Swapping side chains on a minibinder for a LuxR-type protein

The target is an HTH luxR-type domain-containing protein from the Klebsiella/Raoultella group.

Target sequence: MHCYFISDNKFILSAVQELPRYTEGEYIFLCATNPIYREIQPLCEDIVVVAVQDRELRRRILHVPAMNSCRVIILVNIRRVSLRGLSRTFPWVFSEKMSLNTLSRILRLATRLPVIRNKVTERETLLFDYLCRGYSFTKMGRKMNLSAKYLYSLKRTTLVKYGLPEYGCTGIQVCRDIIGMRPGKNQ

Starting binder: GKSIIEEIDDLDEEQLKEMASETLKIIKSQMRRYKKRGGKDKKILKLIIKLIKILIKILEKIAER

In silico complex, binder last:
Amino acid sequence: MHCYFISDNKFILSAVQELPRYTEGEYIFLCATNPIYREIQPLCEDIVVVAVQDRELRRRILHVPAMNSCRVIILVNIRRVSLRGLSRTFPWVFSEKMSLNTLSRILRLATRLPVIRNKVTERETLLFDYLCRGYSFTKMGRKMNLSAKYLYSLKRTTLVKYGLPEYGCTGIQVCRDIIGMRPGKNQ
Amino acid sequence: GKSIIEEIDDLDEEQLKEMASETLKIIKSQMRRYKKRGGKDKKILKLIIKLIKILIKILEKIAER
């Protein structure tokens, strides 16, 4: 089992080198601006920690096909540092500002869990694309032929499904990134 | 989208050296995994070959400077 750390923040990449090793696999540290991340092909048992602040780069990294098949942990600027209410499905989302001790506990827990993914519907995909474009619920309701009340409920239910309620714009953007992850294909 | 080879052309010397170092570490790591799996996992072997080709391109670019 390998653990990949991909970040555009050199302080994070330096800090995570101090993490204790809990597996017989290796820790691999990658600068996210280095395009080699496209070619790493992590196995299903591997862990990939994505701590990328550049939104478009984060989305490109998460959408590498192999990412959908491994244990992905996303670190972003939110306040979540607690394991309370941890999702049963990957990817996981936590604060980029958590302590190394907390991150170490999260990695240990991740090694013990199977890769389980939420099913993604076309409505969820379209809704979160529209939300990231800044569309009102009225406009989305017209475009999707659905009530604004239903769309508001769908947004809330979907954010809860991914462990991202109450994180504002960041939560919506990360949720869109996760929803866009596709099953990997062998090349 | 740009191919990885095209992206290499846009990198400065410091970035190329960093990318070469990271690529070599990944190759070494995958070689160890390949051996641990009995030297039979063709998917890992194909990945190693691809990474070596990429490393060669990076080193060729460095050598041009």
């Amino acid at each position: 089992m390998h653990c990949y750390f991909i970040s555009d923040n050199k302080f994070i990449l330096s800090a995570v080198q101090e993490l204790p090793r809990y597996t017989e696999g290796e820790y691999i540290f990658l600068c996210a601006t280095n395009p080699i991340y496209r070619e790493i092909q992590p196995l299903c048992e591997d862990i990939v920690v994505v701590a990328v602040q550049d939104r478009e780069l984060r989305r490109r990294i998460l959408h590498v096909p192999a990412m959908n098949s491994c244990r992905v942990i996303i670190l972003v600027n939110i306040r979540r540092v607690s394991l309370r209410g941890l999702s049963r499905t990957f990817p996981w989302v936590f604060s980029e500002k958590m302590s190394l001790n907390t991150l170490s506990r999260i990695l240990r827990l991740a090694t013990r869990l199977p890769v389980i993914r939420n099913k993604v519907t076309e409505r969820e995909t379209l809704l979160f694309d529209y939300l990231c474009r800044g569309y009102s619920f009225t406009k989305m309701g017209r475009k999707m032929n659905l009530s604004a009340k239903y769309l508001y409920s769908l947004k809330r239910t979907t954010l809860v499904k991914y462990g991202l309620p109450e994180y504002g714009c960041t939560g919506i953007q990360v949720c869109r990134d996760i929803i866009g992850m596709r099953p990997g294909k062998n090349q | 989208g740009k191919s990885i080879i095209e992206e290499i052309d846009d990198l400065d010397e410091e970035q190329l050296k960093e990318m070469a170092s990271e690529t070599l570490k990944i190759i070494k790591s995958q070689m160890r995994r390949y051996k641990k799996r009995g030297g039979k996992d063709k998917k890992i072997l194909k990945l190693i070959i691809k990474l070596i080709k990429i490393l060669i391109k990076i080193l060729e670019k460095i050598a041009e400077r």

All structures and outcomes here are computed predictions, plausible but unconfirmed by measurement.

What happens when binder leucine 47 is changed to valine, with the starting binder as the template? Leu47, in helix 3, rests against target Gln41. The swap is predicted to be neutral, so the template stays. Valine still reaches Gln41, which suggests that a shorter nonpolar side chain is enough for this contact.

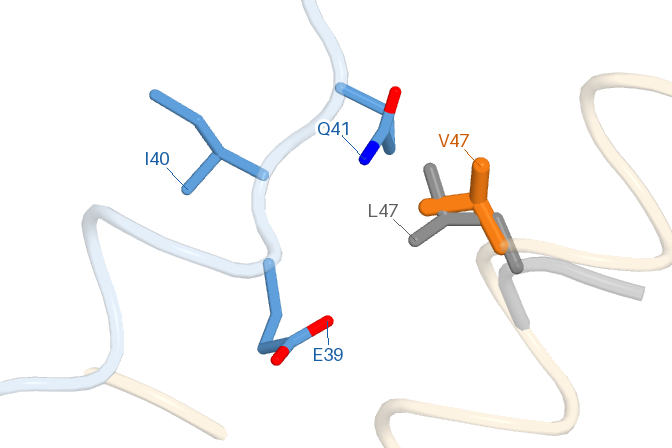
Leucine 47 to valine beside target Glu39, Ile40 and Gln41, with the old side chain gray, the new one orange and target residues blue. Each close-up shows one of several predicted models, with close polar atoms joined by dashes; the text counts only contacts that most of the models share.

What about arginine 37 to isoleucine with isoleucine 54 to glutamine? Binder Arg37, in helix 2, forms a salt bridge with target Glu45, while Ile54, in helix 3, lies against target Ile36 and Glu39. The result is a large predicted loss, and both swaps are dropped. The binder cannot be placed reliably, so its new contacts are unknown. Removing a charge pair, making a nonpolar contact polar, or both could be responsible.

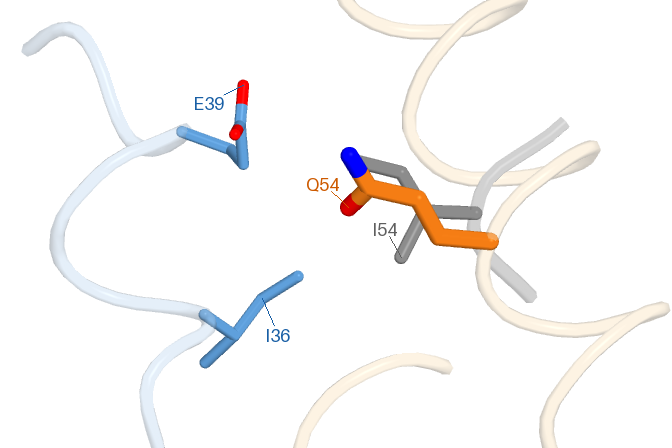
Isoleucine 54 to glutamine, shown with target Ile36 and Glu39.

How does lysine 50 to histidine fare? Binder Lys50, in helix 3, leans on target Glu39 and pairs with its charge. This swap is predicted to strengthen binding and enters the template. His50 stays against Glu39 and hydrogen-bonds to it, while binder Leu47 picks up target Ile40 and several other contacts shift. A compact ring may fit here better than a long, flexible chain.

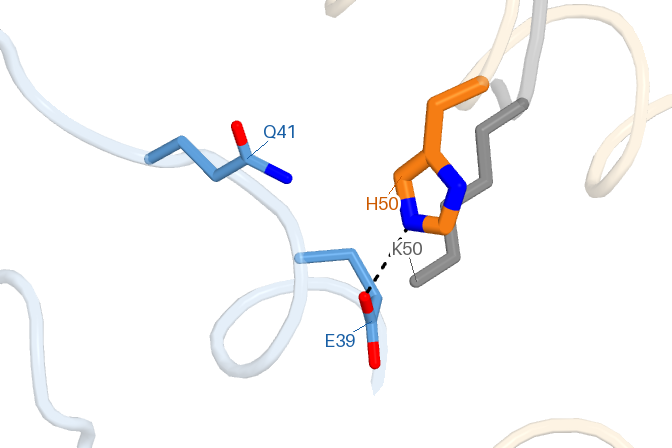
Lysine 50 to histidine, near target Glu39 and Gln41.

What follows from lysine 25 to alanine and glutamine 30 to lysine, both in helix 2? Binder Lys25 has no lasting contact with the target, and Gln30 hydrogen-bonds to target Tyr4. The pair is predicted to be beneficial, and this design becomes the template. Lys30 keeps the Tyr4 bond and adds bonds to the backbone of target Ile40 and Gln41, whose carbonyl oxygens suit a positive amine. Ala25 finds no steady partner, so Lys30 is the likelier contributor, though neither swap is tested alone.

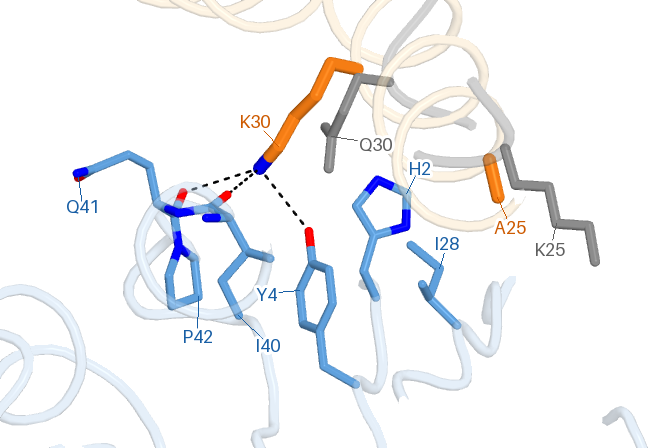
Glutamine 30 to lysine and lysine 25 to alanine, with target Tyr4, Ile28, Ile40 and Gln41.

What comes of combining glutamine 15 to asparagine, glutamate 22 to asparagine, leucine 47 to phenylalanine and leucine 51 to methionine? In binder helix 2, Gln15 grazes target Thr33 and Asn34, while Glu22 touches target Leu30 and hydrogen-bonds to Asn34 and the Cys31 backbone. In helix 3, Leu47 meets target Gln41, and Leu51 only brushes target Ile36 and Glu39.

The combination is expected to reduce affinity sharply and is discarded. All four new side chains make contacts, but Asn22 lacks the bond to target Asn34. Binder Glu18 also loses its bond to Asn34, and bonds to target Glu26 and Ile40 disappear. A thinner hydrogen-bond network may outweigh the added packing.

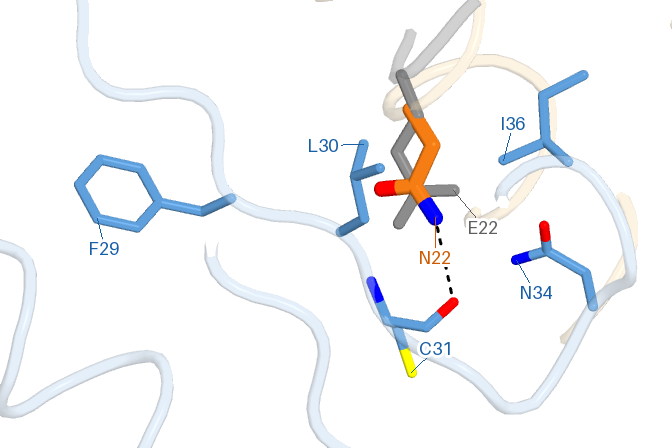
Glutamate 22 to asparagine, among target Leu30, Cys31, Asn34 and Ile36.

What about leucine 11 to methionine, glutamine 15 to lysine, serine 29 to alanine and leucine 47 to histidine? Binder Leu11, in a loop, hardly reaches target Pro35, and Gln15 skims target Thr33 and Asn34. Binder Ser29, in helix 2, hydrogen-bonds to target His2 and Glu26, and Leu47 sits against target Gln41.

Together the swaps give a predicted gain, and all four join the template. Met11 settles onto Pro35, and Lys15 hydrogen-bonds to Thr33 and Asn34. Ala29 nestles against target His2, Glu26 and Ile28, bonding to His2 through its backbone. His47 bonds to the target's Glu39 backbone and touches Ile40 and Gln41. Although binder Lys30 loses its bond to target Tyr4, closer fits at several sites probably compensate. No single swap can take the credit.

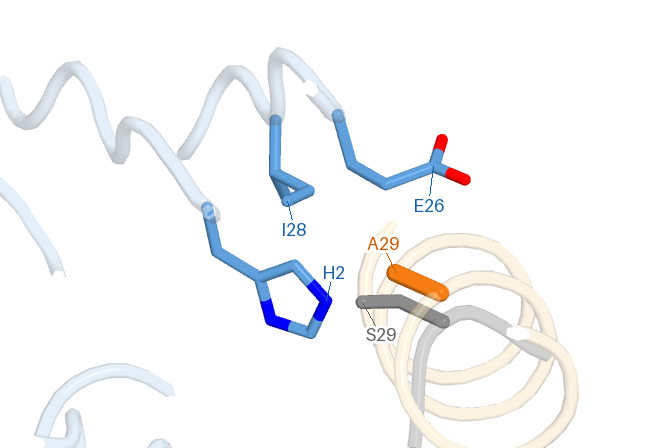
Serine 29 to alanine, beside target His2, Glu26 and Ile28.

How does helix 2 respond to glutamate 18 to arginine, glutamate 22 to phenylalanine, arginine 32 to alanine and arginine 37 to tyrosine? Both binder glutamates hydrogen-bond to target Asn34, and Glu22 also bonds to the target's Cys31 backbone. The arginines form salt bridges with target Glu26 and Glu45, respectively.

This design is predicted to weaken binding, so the template stands. Phe22 spreads over target residues including Phe29, Leu30 and Ile36, but its ring cannot replace the hydrogen bonds. Arg18 scarcely meets Cys31, Ala32 has no steady contact, and Tyr37 offers Glu45 a hydrogen bond without a charge. The lost polar pairings are a plausible cause.

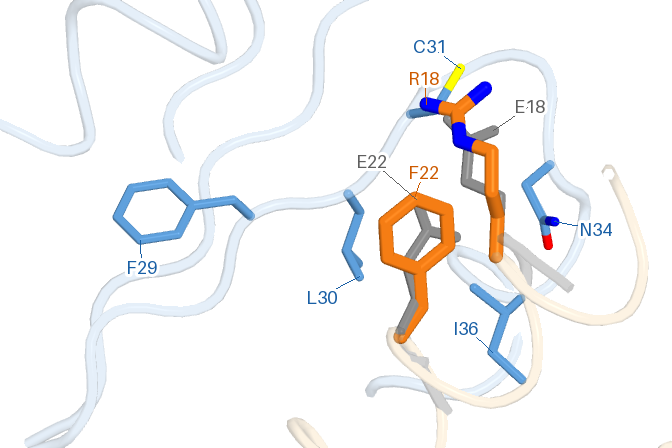
Glutamate 22 to phenylalanine and glutamate 18 to arginine, with target Phe29, Leu30, Cys31, Asn34 and Ile36.

What does alanine 29 to valine do? Binder Ala29 lies against target His2, Glu26 and Ile28, with a backbone hydrogen bond to His2. Predicted affinity is essentially unchanged, and alanine stays. Valine makes the same contacts, so the site seems to accept a little more bulk without rewarding it.

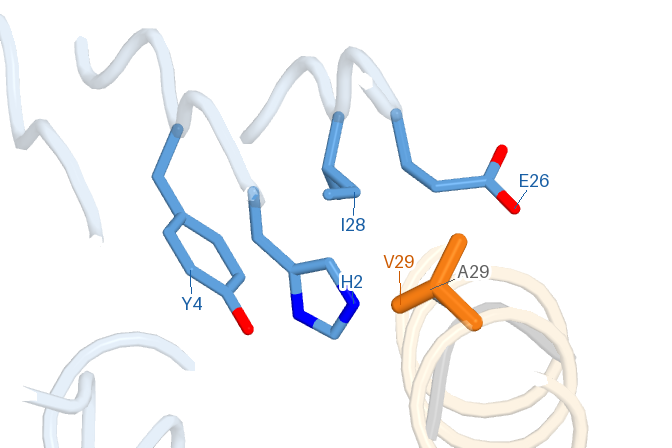
Alanine 29 to valine, next to target His2, Glu26 and Ile28.

What is the effect of methionine 11 to leucine, aspartate 12 to serine, lysine 17 to glutamate and arginine 65 to glutamine? Binder Lys17 is in helix 2 and the others are in loops. Only Met11 has a steady partner, target Pro35. The set is predicted to be neutral and is not kept. Leu11 just brushes target Asn34 and Pro35, and the other three remain unengaged, suggesting that the methionine contact is not essential.

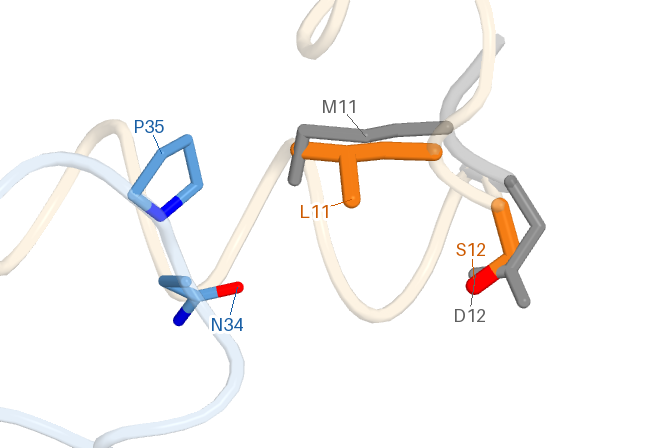
Methionine 11 to leucine and aspartate 12 to serine, with target Asn34 and Pro35.

How do lysine 15 to leucine and arginine 33 to isoleucine fare? Binder Lys15 hydrogen-bonds to target Thr33 and Asn34. Arg33, also in helix 2, lies along target His2 and Leu43 and forms a salt bridge with Asp46. The pair is predicted to be deleterious and is set aside. Ile33 preserves the packing but not the salt bridge, and Leu15 makes only glancing contact. Either missing charged tip could account for the loss.

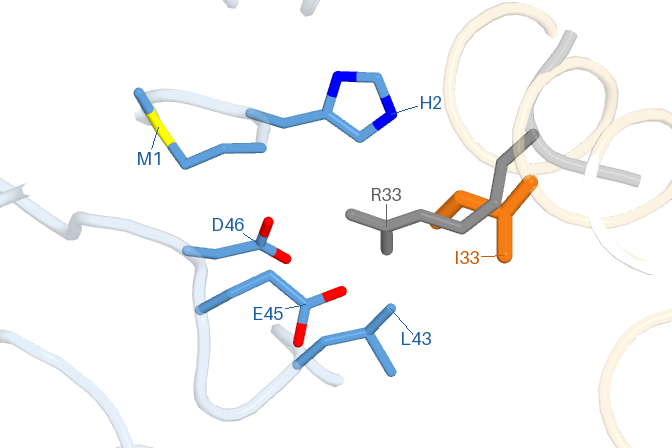
Arginine 33 to isoleucine, among target His2, Leu43, Glu45 and Asp46.

What happens with alanine 25 to tryptophan and isoleucine 54 to lysine? Binder Ala25 grazes target Ile28, and Ile54 rests on target Ile36 and Glu39. The swaps are expected to reduce affinity, leaving the template as it is. Trp25 covers Ile28 and bonds to the target's Tyr27 backbone, while Lys54 forms a salt bridge with Glu39 but leaves Ile36. The nonpolar contact may be worth more than the new charge pair, although the bulky tryptophan could also carry a cost.

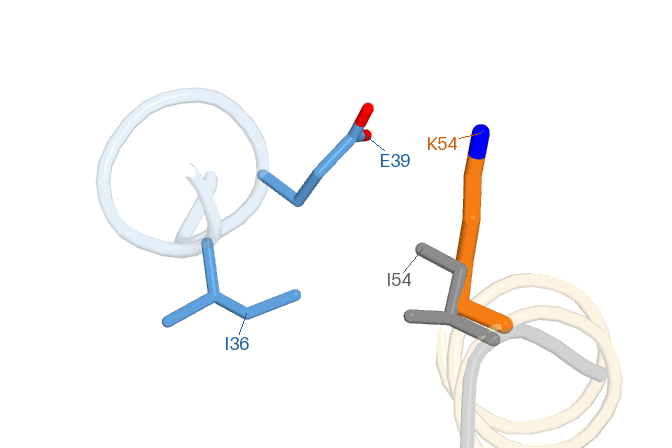
Isoleucine 54 to lysine, shown with target Ile36 and Glu39.

What about glutamate 7 to serine with arginine 33 to tyrosine? Binder Glu7, in helix 1, touches target Pro35 and pairs with Arg38. Binder Arg33 pairs with target Asp46 while lying on His2 and Leu43. A predicted loss follows, and neither swap is kept. Ser7 hardly reaches its former partners. Tyr33 retains the packing and hydrogen-bonds to target Glu45, which loses its salt bridge to binder Arg37. The broken charge pairs probably explain the result.

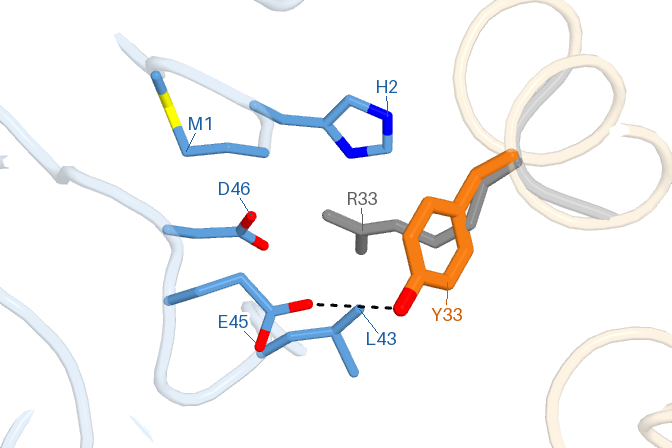
Arginine 33 to tyrosine, near target His2, Leu43, Glu45 and Asp46.

What does methionine 19 to serine do? Binder Met19, in helix 2, spans target Asn34, Pro35 and Ile36. Little change in binding is predicted, and the template keeps methionine. Ser19 touches only Ile36, while nearby contacts rearrange and binder Glu18 gains a salt bridge with target Lys10. That may offset the lost packing.

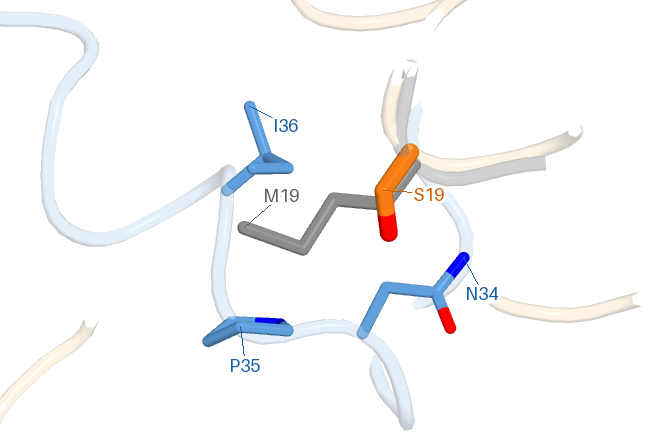
Methionine 19 to serine, beside target Asn34, Pro35 and Ile36.

And glutamate 18 to leucine? Binder Glu18 hydrogen-bonds to target Asn34. The swap is predicted to be neutral and is not carried forward. Leu18 rests on target Cys31 instead, so the hydrogen bond appears either minor or replaceable by packing.

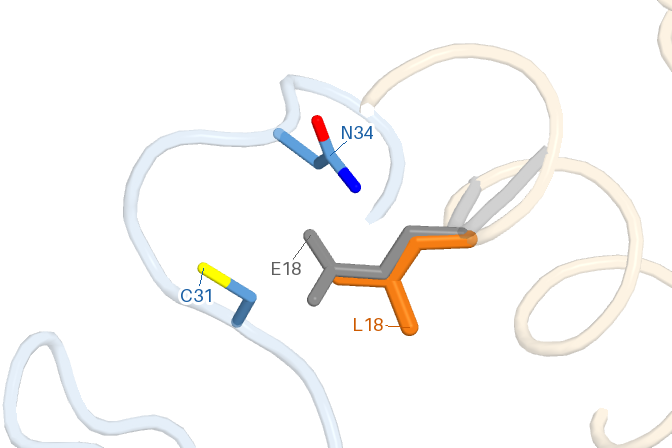
Glutamate 18 to leucine, with target Cys31 and Asn34.

What results from glutamate 7 to arginine and lysine 30 to arginine? Binder Glu7 meets target Pro35 and pairs with Arg38, and binder Lys30 bonds to the backbone of target Ile40 and Gln41. The design is predicted to weaken binding and is dropped. Arg30 keeps those bonds and adds one to target Tyr4. Arg7 still touches Pro35 but puts a positive charge beside Arg38, making repulsion in place of attraction the likelier cause.

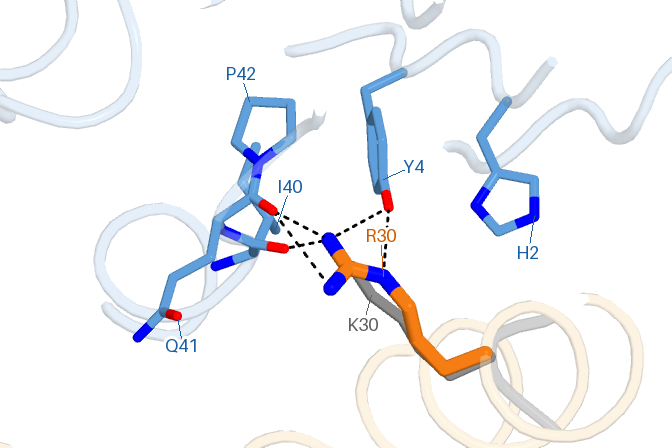
Lysine 30 to arginine, among target Tyr4, Ile40 and Gln41.

The best design overall is the template carrying Met11, Lys15, Ala25, Ala29, Lys30, His47 and His50, a large predicted gain over the starting binder.

Final binder: GKSIIEEIDDMDEEKLKEMASETLAIIKAKMRRYKKRGGKDKKILKHIIHLIKILIKILEKIAER

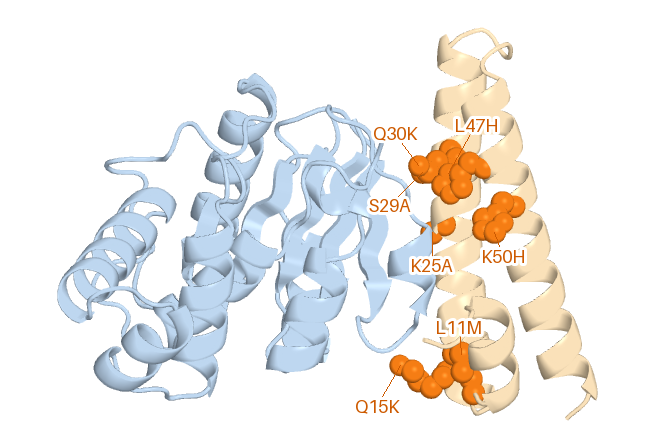
The final complex, with the target pale blue, the binder pale orange and side chains that differ from the start as orange spheres.

For this target, the predictions favor nonpolar cover over its Leu30, Pro35 and Ile36, surrounded by matched polar groups. Binder Ile4, Met19, Thr23, Ile26 and Ile54 supply much of that cover. Around it, they favor an acid at binder position 7 facing target Arg38, glutamate at 22 bonding to target Cys31 and Asn34, and arginines at 32, 33 and 37 facing target Glu26, Asp46 and Glu45. Histidine at 50 is the only predicted gain traced to a single swap. Hydrogen-bond donors at 15, 30 and 47 and a small nonpolar residue at 29 are favored as parts of combinations, while positions 11, 18 and 19 tolerate the alternatives tried in neutral designs.

The predictions argue against a positive charge beside target Arg38, a polar residue at binder position 54, and giving up the charged groups at 22, 33 or 37, even for more packing. Each of these warnings is inferred from designs with several swaps.